Interviewer: The target is a polyketide cyclase/dehydrase/lipid transport protein from Actinomycetes, and the binder is an antibody Fv. Residues are numbered sequentially along each chain.
Target sequence: MRSVVVCGPRGDEDVWDRYVRPARWPEWSPQIRSVDYPAETLAASTSGIVHGPAGLRVEFEVLDVVEQAAVRSWSWSVSAAGLRMHLRHTVEAAGTGTKTGLTVSGFAPAVLGYLPIARLALHRLVS
Starting heavy and light chains, the first baseline: VH: EVQLQQSGAELVKPGASVKLSCTASGFTDKSYQIHWVKQRPEQGLEWIGRISLLFGIIRYDPKFQGKATITADTSSNSAYLQVSSLTSEDTAVYYCARLNIKTNAMDYWGQGTSVTVSS VL: DIQMTQTTSSLSASLGDRVTISCRASQDISKLLNWYQQKPDGTVKLLIYYTSKLQSGVPSRFSGSGSGTDYSLTISNLEQEDVATYFCQQGYNKLVTFGGGTKLEIK

Predicted complex (target, then binder):
Amino acid sequence: MRSVVVCGPRGDEDVWDRYVRPARWPEWSPQIRSVDYPAETLAASTSGIVHGPAGLRVEFEVLDVVEQAAVRSWSWSVSAAGLRMHLRHTVEAAGTGTKTGLTVSGFAPAVLGYLPIARLALHRLVS
Amino acid sequence: EVQLQQSGAELVKPGASVKLSCTASGFTDKSYQIHWVKQRPEQGLEWIGRISLLFGIIRYDPKFQGKATITADTSSNSAYLQVSSLTSEDTAVYYCARLNIKTNAMDYWGQGTSVTVSS
Amino acid sequence: DIQMTQTTSSLSASLGDRVTISCRASQDISKLLNWYQQKPDGTVKLLIYYTSKLQSGVPSRFSGSGSGTDYSLTISNLEQEDVATYFCQQGYNKLVTFGGGTKLEIK
């Protein structure tokens, strides 16, 4: 299990909106081209597919979405080519900006390979 | 063509357990969930629980926690529902259904398995 | 826990009628609402998903609408084959729940 924390100037309400609307994921995550998802906003126990470059296909299931708290969070399980990870995201205010957290667990080589990509995406998320 | 074939009708005694099967055919991947639904005679549909085949995530309605056990065998494309400590309240038709992840809806249903608990 | 209420348990109508079946959620379910048809022989089919999207192979006389907590299924030009029980189902949270069902008969 590995964790990343990134802070940035973007307001926490917009950061949260960028997280819970999968149609907005390509705005900040450079490896995401589009998302197949059955709703406008994330809901627990829903599933979808992320489409990346060169036909990359990542299947996912949303586990929890907690919006009614000082620190908002959501978690999901993902699978690409049978490699599985569990991710938990947090969002909280930091002055007029945002402090984001990410906890990643699963198959260790996949987790370690993902962390640099995740840090870049989180930096873009909060900028 | 996607099909869900359920095991045959069961006549069982109170206190026993029953294990029902649901076998999927025509599926090309494992990105779906199998849901189990109970219907007592002349009653509505009651959700028991589900299993996510890709992720192995299992959830139950609290009413069935400890009463029902959901398992799967990915090598045979089968899901199972075990109902324990049977009583007359367990006399019902039990359906399995596939939840399509793109629509978040149960788009294929098995034919149902009738379970009769007789004294 | 999200409760789904179909206040009308039984409905009788004539061939060619337009009927509307209501479904209310105990909280906002963000349009994650599906409709199912159960024929008298026990066969269950998906009709409508995500409030208003028609499942492939379902006749266009079926339609759905709603938002927030209030949803409805409409059947226009009622046909004999529409004799069935209709269930709403929420897919918003970890626990799936069905409405109590509305039995439609043709008089």
Every structure and effect discussed here is computed, read from a structure prediction model's view of the interface, and none has been confirmed by experiment. The first trial is heavy-chain Phe55→Glu, in CDR-H2. Phe55 lies against target Phe60, Glu61, Ser77, Val78 and Ser79. Is this substitution an upgrade over the baseline for binding?

Designer: No, it's a predicted downgrade, and a large one. The model no longer settles on a confident placement, so Glu55 has no contacts worth reading. A likely reason is charge: glutamate gives up the aromatic ring and puts a negative group beside target Glu61. The baseline stays as it was.

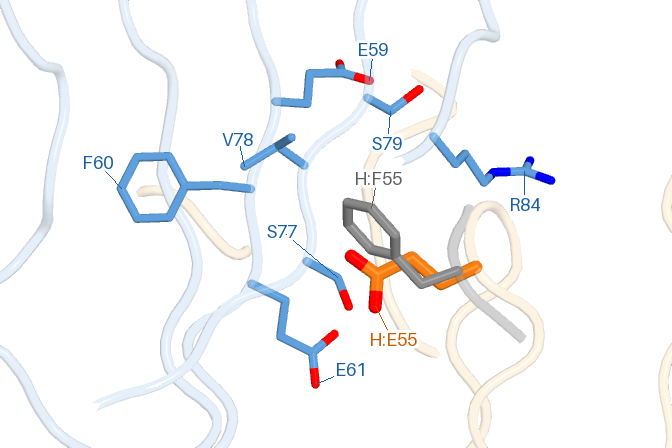
Heavy-chain Phe55→Glu, with the old side chain in gray, the new one in orange and target residues including Phe60, Glu61 and Val78 in blue. Throughout, dashed lines are the polar contacts of just the one model drawn; the description keeps to bonds found in a majority of the models.

Interviewer: The second trial pairs heavy-chain Asn104→Arg, in CDR-H3, with light-chain Leu32→Asn, in CDR-L1. Asn104 rests on target Pro38 and Leu32 on target Ala39, neighbors in one loop. Does the pair help or hurt?

Designer: It hurts, by a wide margin in the prediction. Neither new residue has a reliable position. Arginine is much larger than asparagine, and asparagine is more polar than leucine, so both may suit this small, nonpolar patch poorly. The trial can't say which matters more. The baseline is unchanged.

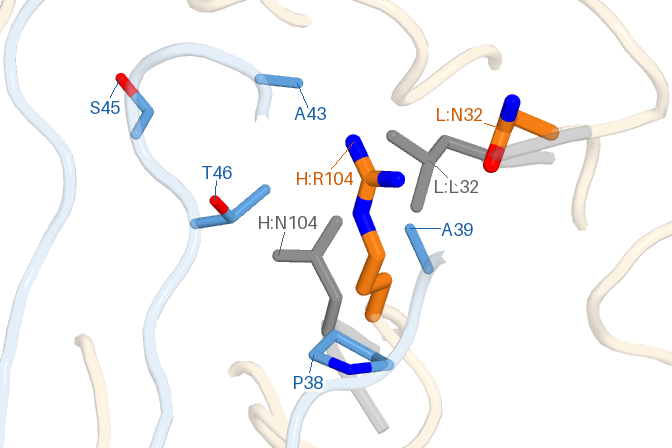
Heavy-chain Asn104→Arg and light-chain Leu32→Asn, near target Pro38 and Ala39.

Interviewer: Next come heavy-chain Ile101→Pro, in CDR-H3, and light-chain Lys94→Tyr, in CDR-L3. Ile101 touches target Ser47 and Ile49; Lys94 touches target Ala44 and forms a salt bridge with target Asp64. True or false: this variant binds the target less tightly than the baseline does.

Designer: True, it is predicted to bind far less tightly. Again, no dependable arrangement emerges for either residue. Tyrosine has no positive charge to offer Asp64, and proline stiffens the backbone; either could contribute, but they aren't tested apart. Neither substitution is kept.

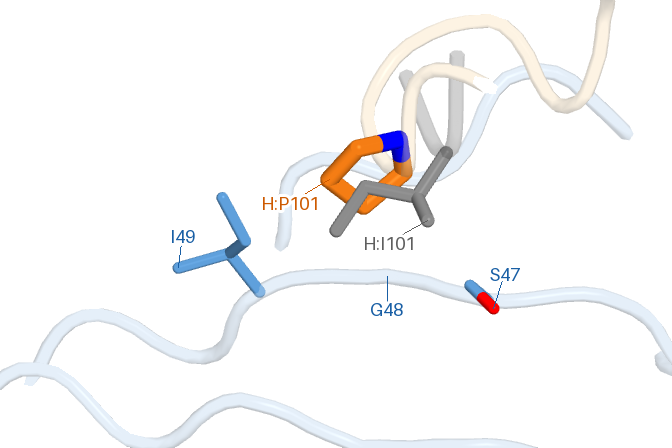
Heavy-chain Ile101→Pro, with target Ser47, Gly48 and Ile49.

Interviewer: Now two substitutions in CDR-H2: heavy-chain Arg50→Gly and Phe55→Ile. Arg50 makes a salt bridge with target Glu61, while Phe55 covers the Phe60 to Val78 surface described earlier. Would they disrupt binding to the target?

Designer: Yes, the model expects severe disruption, with no trustworthy pose for the new residues. The clearest chemical loss is at position 50, where glycine has no side chain to answer Glu61's charge. Isoleucine also lacks the ring of Phe55, but its share of the damage is unknown. The baseline carries on.

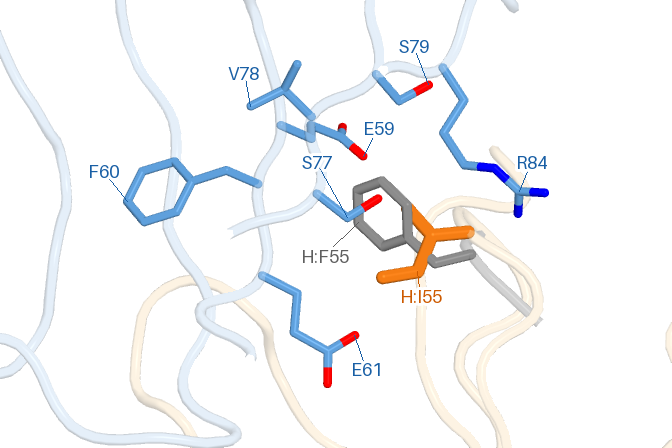
Heavy-chain Phe55→Ile, with target Phe60, Glu61, Val78 and neighboring residues.

Interviewer: Heavy-chain Asn104→Ser comes alone this time. Asn104 still has its contact with target Pro38. Is it an upgrade over the baseline?

Designer: No, it's a large predicted downgrade. The interface isn't confidently placed, so there is no new contact to report. Serine is shorter and may not fill the space beside Pro38 as asparagine does. Still, one modest contact doesn't explain so big a drop. Asn104 stays.

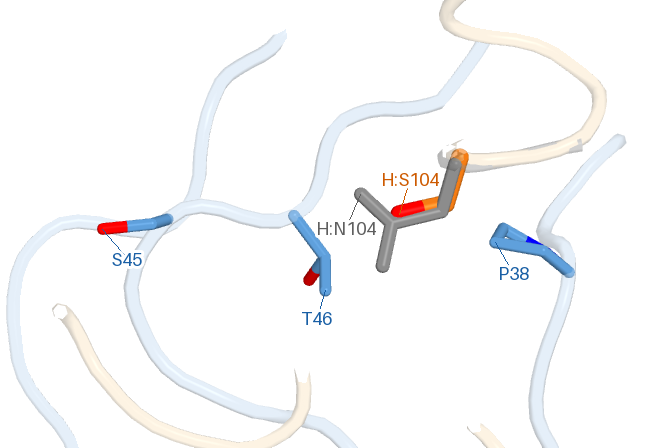
Heavy-chain Asn104→Ser, near target Pro38, Ser45 and Thr46.

Interviewer: Heavy-chain Phe55→Tyr keeps an aromatic ring and adds a hydroxyl. Phe55 has the same neighbors as before: target Phe60, Glu61, Ser77, Val78 and Ser79. Does it help or hurt?

Designer: It hurts, and the predicted loss is large despite the close resemblance. The model gives no confident position for Tyr55. The added polar group may be unwelcome where phenylalanine is well packed, though without a reliable pose that remains a guess. The baseline keeps Phe55.

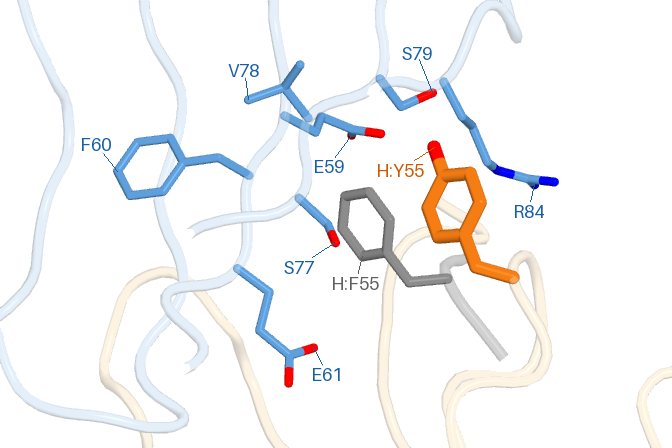
Heavy-chain Phe55→Tyr, with target Phe60, Glu61, Val78 and neighboring residues.

Interviewer: Beside it is heavy-chain Leu54→Asp. Leu54's side chain lies against target Glu59, and its backbone hydrogen-bonds to target Arg84. True or false: the variant binds less tightly than the baseline does.

Designer: True; predicted binding is far weaker, and the pose is no longer confident. Aspartate would bring a negative charge up to Glu59, which is also negative, so repulsion is a reasonable inference. The baseline doesn't change.

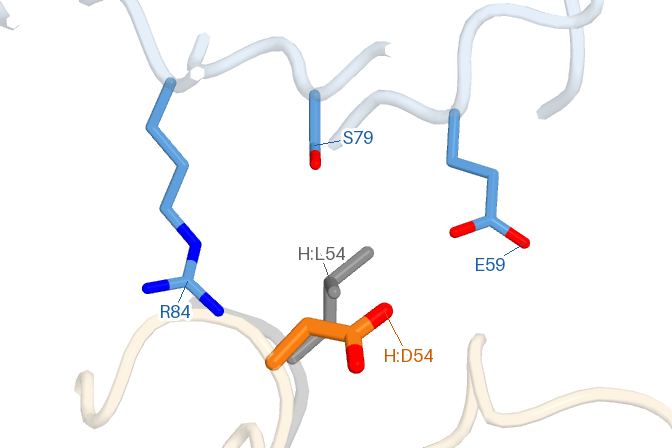
Heavy-chain Leu54→Asp, with target Glu59, Ser79 and Arg84.

Interviewer: Heavy-chain Gln33→His is in CDR-H1. Gln33 only grazes target Ser45, Ser47 and Glu61. Would the substitution disrupt binding?

Designer: No, it is predicted to enhance binding, a plain improvement. His33 forms a hydrogen bond with target Ser47, so a loose contact appears to become a definite polar one. This design becomes the new baseline.

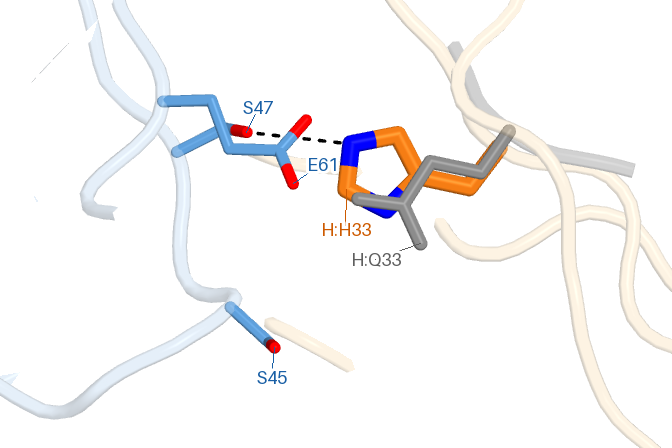
Heavy-chain Gln33→His, with target Ser45, Ser47 and Glu61.

Interviewer: With His33 in place, the next pair is heavy-chain Ser52→Gly, in CDR-H2, and light-chain Thr51→Ala, in CDR-L2. Ser52 hydrogen-bonds to target Glu61; Thr51 has no steady contact with the target. Is the pair an upgrade?

Designer: Yes, it's a predicted upgrade, again a plain one, even though the bond to Glu61 disappears. Neither Gly52 nor Ala51 touches the target steadily. Nearby, heavy-chain Ile57 gains a contact with target Leu63; perhaps the smaller glycine lets the loop settle more closely. The contacts don't fully account for the gain, and the two substitutions aren't separated. Both go into the baseline.

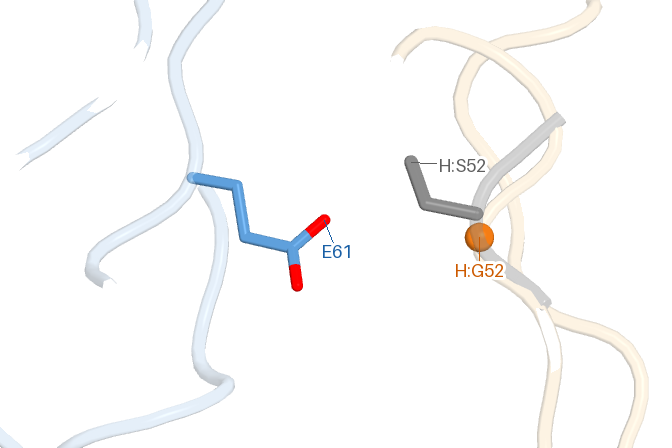
Heavy-chain Ser52→Gly, near target Glu61.

Interviewer: Now heavy-chain Ser31→Tyr, in CDR-H1, together with Lys102→Phe, in CDR-H3. Ser31 has slight contact with target Glu59, and Lys102 with target Pro38. Do they help or hurt?

Designer: Together they help, a plain predicted gain. Tyr31 lies against target Ile49 and Glu59 and hydrogen-bonds to Arg57 and Glu59, while Phe102 reaches Asp36 and Ile49. Two large aromatic side chains probably cover more of the target than the residues they replace. Heavy-chain Phe55 also gains contact with Arg84, though Ile57 loses Leu63. Credit belongs to the pair, which joins the baseline.

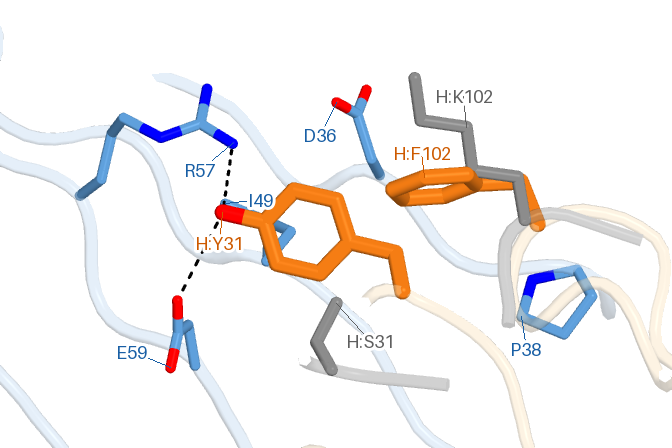
Heavy-chain Ser31→Tyr and Lys102→Phe, with target Asp36, Ile49, Arg57 and Glu59.

Interviewer: The next trial combines heavy-chain Phe55→Leu with light-chain Leu32→Tyr. Phe55 now spans target Glu59, Phe60, Glu61, Ser77, Val78, Ser79 and Arg84; Leu32 touches Ala39. True or false: this variant binds less tightly than the baseline does.

Designer: False; predicted binding is roughly equal. Leu55 keeps much of the surface but loses Glu59 and Val78. Tyr32 adds contacts with Ala43 and Thr46, and its side chain hydrogen-bonds to Tyr37 and to the backbone of Thr41 and Ala43. Elsewhere, Tyr31 loses its hydrogen bond to Glu59. Gains and losses may offset each other, but the pair can't prove it. The baseline keeps Phe55 and Leu32.

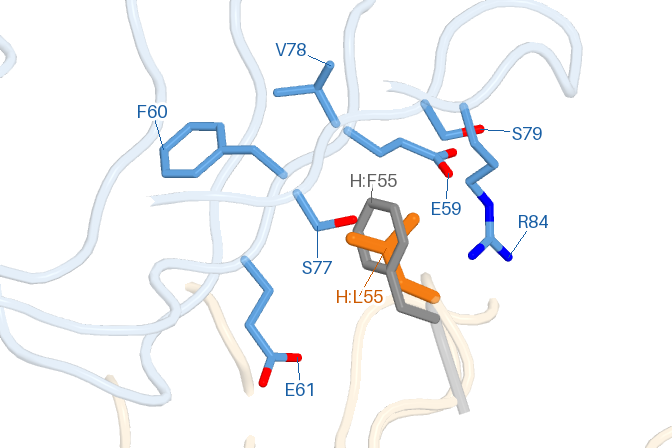
Heavy-chain Phe55→Leu, with target Glu59, Phe60, Val78 and Arg84 among the residues shown.

Interviewer: Heavy-chain Phe55→His is tried alongside Ile101→Leu. Phe55 has the same broad contact, and Ile101 now touches only target Ser47. Would this disrupt binding?

Designer: Yes, severe disruption is predicted, with neither residue confidently placed. Histidine is more polar than phenylalanine and may suit this packed surface less well. Leucine for isoleucine is a milder change, but its effect isn't isolated. Neither is carried forward.

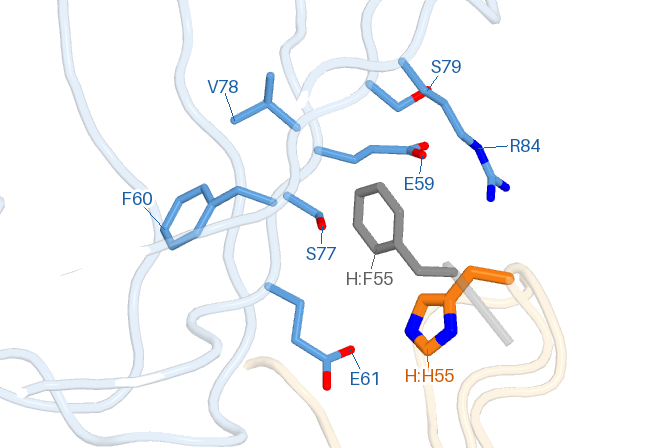
Heavy-chain Phe55→His, with target Phe60, Glu61, Val78 and neighboring residues.

Interviewer: Heavy-chain Thr103→Arg is in CDR-H3. Thr103 makes only glancing contact with target Pro38. Is it an upgrade?

Designer: No, it's a sideways move in the prediction. Arg103 touches Pro38 just as lightly, so the larger, charged side chain seems to find no useful partner. The baseline keeps Thr103.

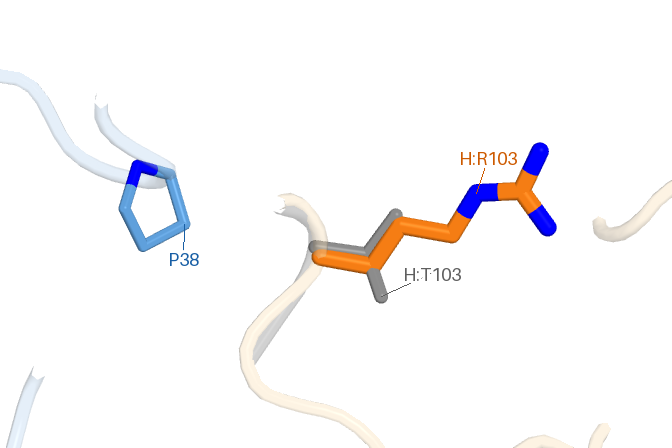
Heavy-chain Thr103→Arg, near target Pro38.

Interviewer: Next are heavy-chain Tyr31→Arg and Arg50→Tyr. Tyr31 touches target Ile49 and Glu59 and hydrogen-bonds to Arg57 and Glu59. Arg50 has its salt bridge with Glu61 and a side-chain hydrogen bond to the backbone of Ser45. Does the exchange help or hurt?

Designer: It hurts, with a large predicted loss. Arg31 forms a salt bridge with Glu59 but drops Ile49 and Arg57. Tyr50 touches Ser45 and hydrogen-bonds to Glu61, without a charge to pair with it. That lost pairing is a plausible cause, yet His33 gains a bond to Glu61 and Ile57 regains Leu63, so the contacts don't fully explain the size of the drop. The baseline stands.

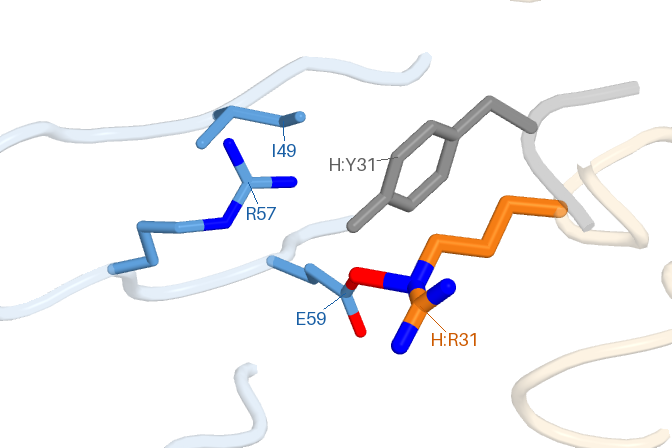
Heavy-chain Tyr31→Arg, with target Ile49, Arg57 and Glu59.

Interviewer: Then heavy-chain Leu54→Ile with Ile57→Pro, both in CDR-H2. Leu54 contacts Glu59 and its backbone bonds to Arg84; Ile57 lies against Glu61. True or false: the variant binds less tightly than the baseline does.

Designer: True, far less tightly by the prediction. Ile54 has no steady target contact, though Pro57 still touches Glu61. His33 loses Ser47, Arg50 loses the Ser45 backbone, and Phe55 loses Glu61; Arg59 gains a salt bridge with Glu61. Proline's rigidity may have shifted the loop, but the pair leaves that open. Neither substitution is adopted.

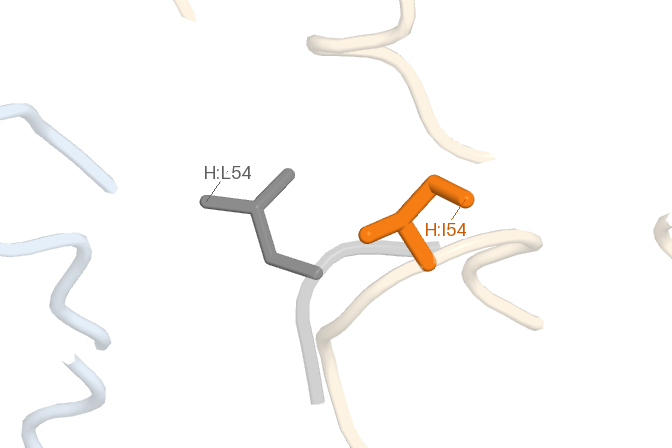
Heavy-chain Leu54→Ile, with the old binder laid onto the new pose and no target residue close enough to draw.

Interviewer: Which design stands as the overall best?

Designer: The one from the tenth trial, with heavy-chain Tyr31, His33, Gly52 and Phe102 and light-chain Ala51. It is predicted to be far better than the start, with a confident interface.
Best design, heavy and light chains: VH: EVQLQQSGAELVKPGASVKLSCTASGFTDKYYHIHWVKQRPEQGLEWIGRIGLLFGIIRYDPKFQGKATITADTSSNSAYLQVSSLTSEDTAVYYCARLNIFTNAMDYWGQGTSVTVSS VL: DIQMTQTTSSLSASLGDRVTISCRASQDISKLLNWYQQKPDGTVKLLIYYASKLQSGVPSRFSGSGSGTDYSLTISNLEQEDVATYFCQQGYNKLVTFGGGTKLEIK

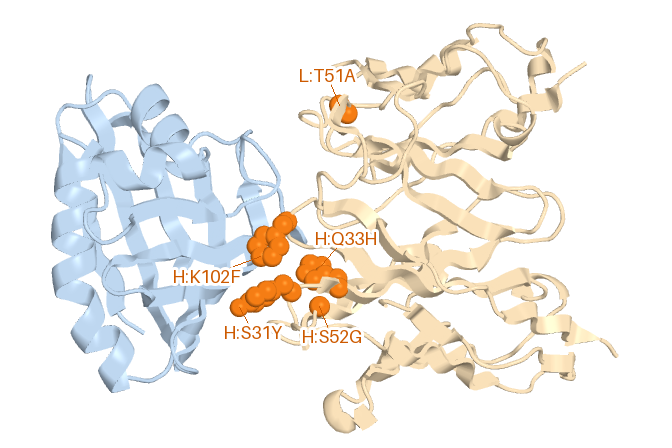
The whole complex, target in pale blue and binder in pale orange, with the side chains changed from the start as orange spheres.

Interviewer: So what does this target want from a binder?

Designer: The predictions favor a heavy-chain-led interface centered on CDR-H2. Position 55 wants phenylalanine: glutamate and tyrosine each fail alone, isoleucine and histidine fail in pairs, and leucine only holds level alongside light-chain Tyr32. Position 54 favors leucine, and aspartate is clearly unwelcome beside Glu59. Arg50 looks worth keeping for Glu61, since both pairs that remove it do badly.

In CDR-H1, His33 is favored on its own evidence. Tyr31 is favored together with Phe102 in CDR-H3, as broad aromatic contacts. Asn104 should stay: serine fails alone, and arginine fails in a pair. Ile101 is best left alone too, though its replacements were never isolated. Position 103 seems indifferent to arginine.

On the light chain, a nonpolar or aromatic residue at position 32 and a positive one at position 94, facing Asp64, look sensible, but only paired trials speak to them. Above all, avoid negative charge near Glu59 and Glu61, and be wary of proline in the contact loops. A lost hydrogen bond need not be fatal, as Gly52 shows alongside Ala51.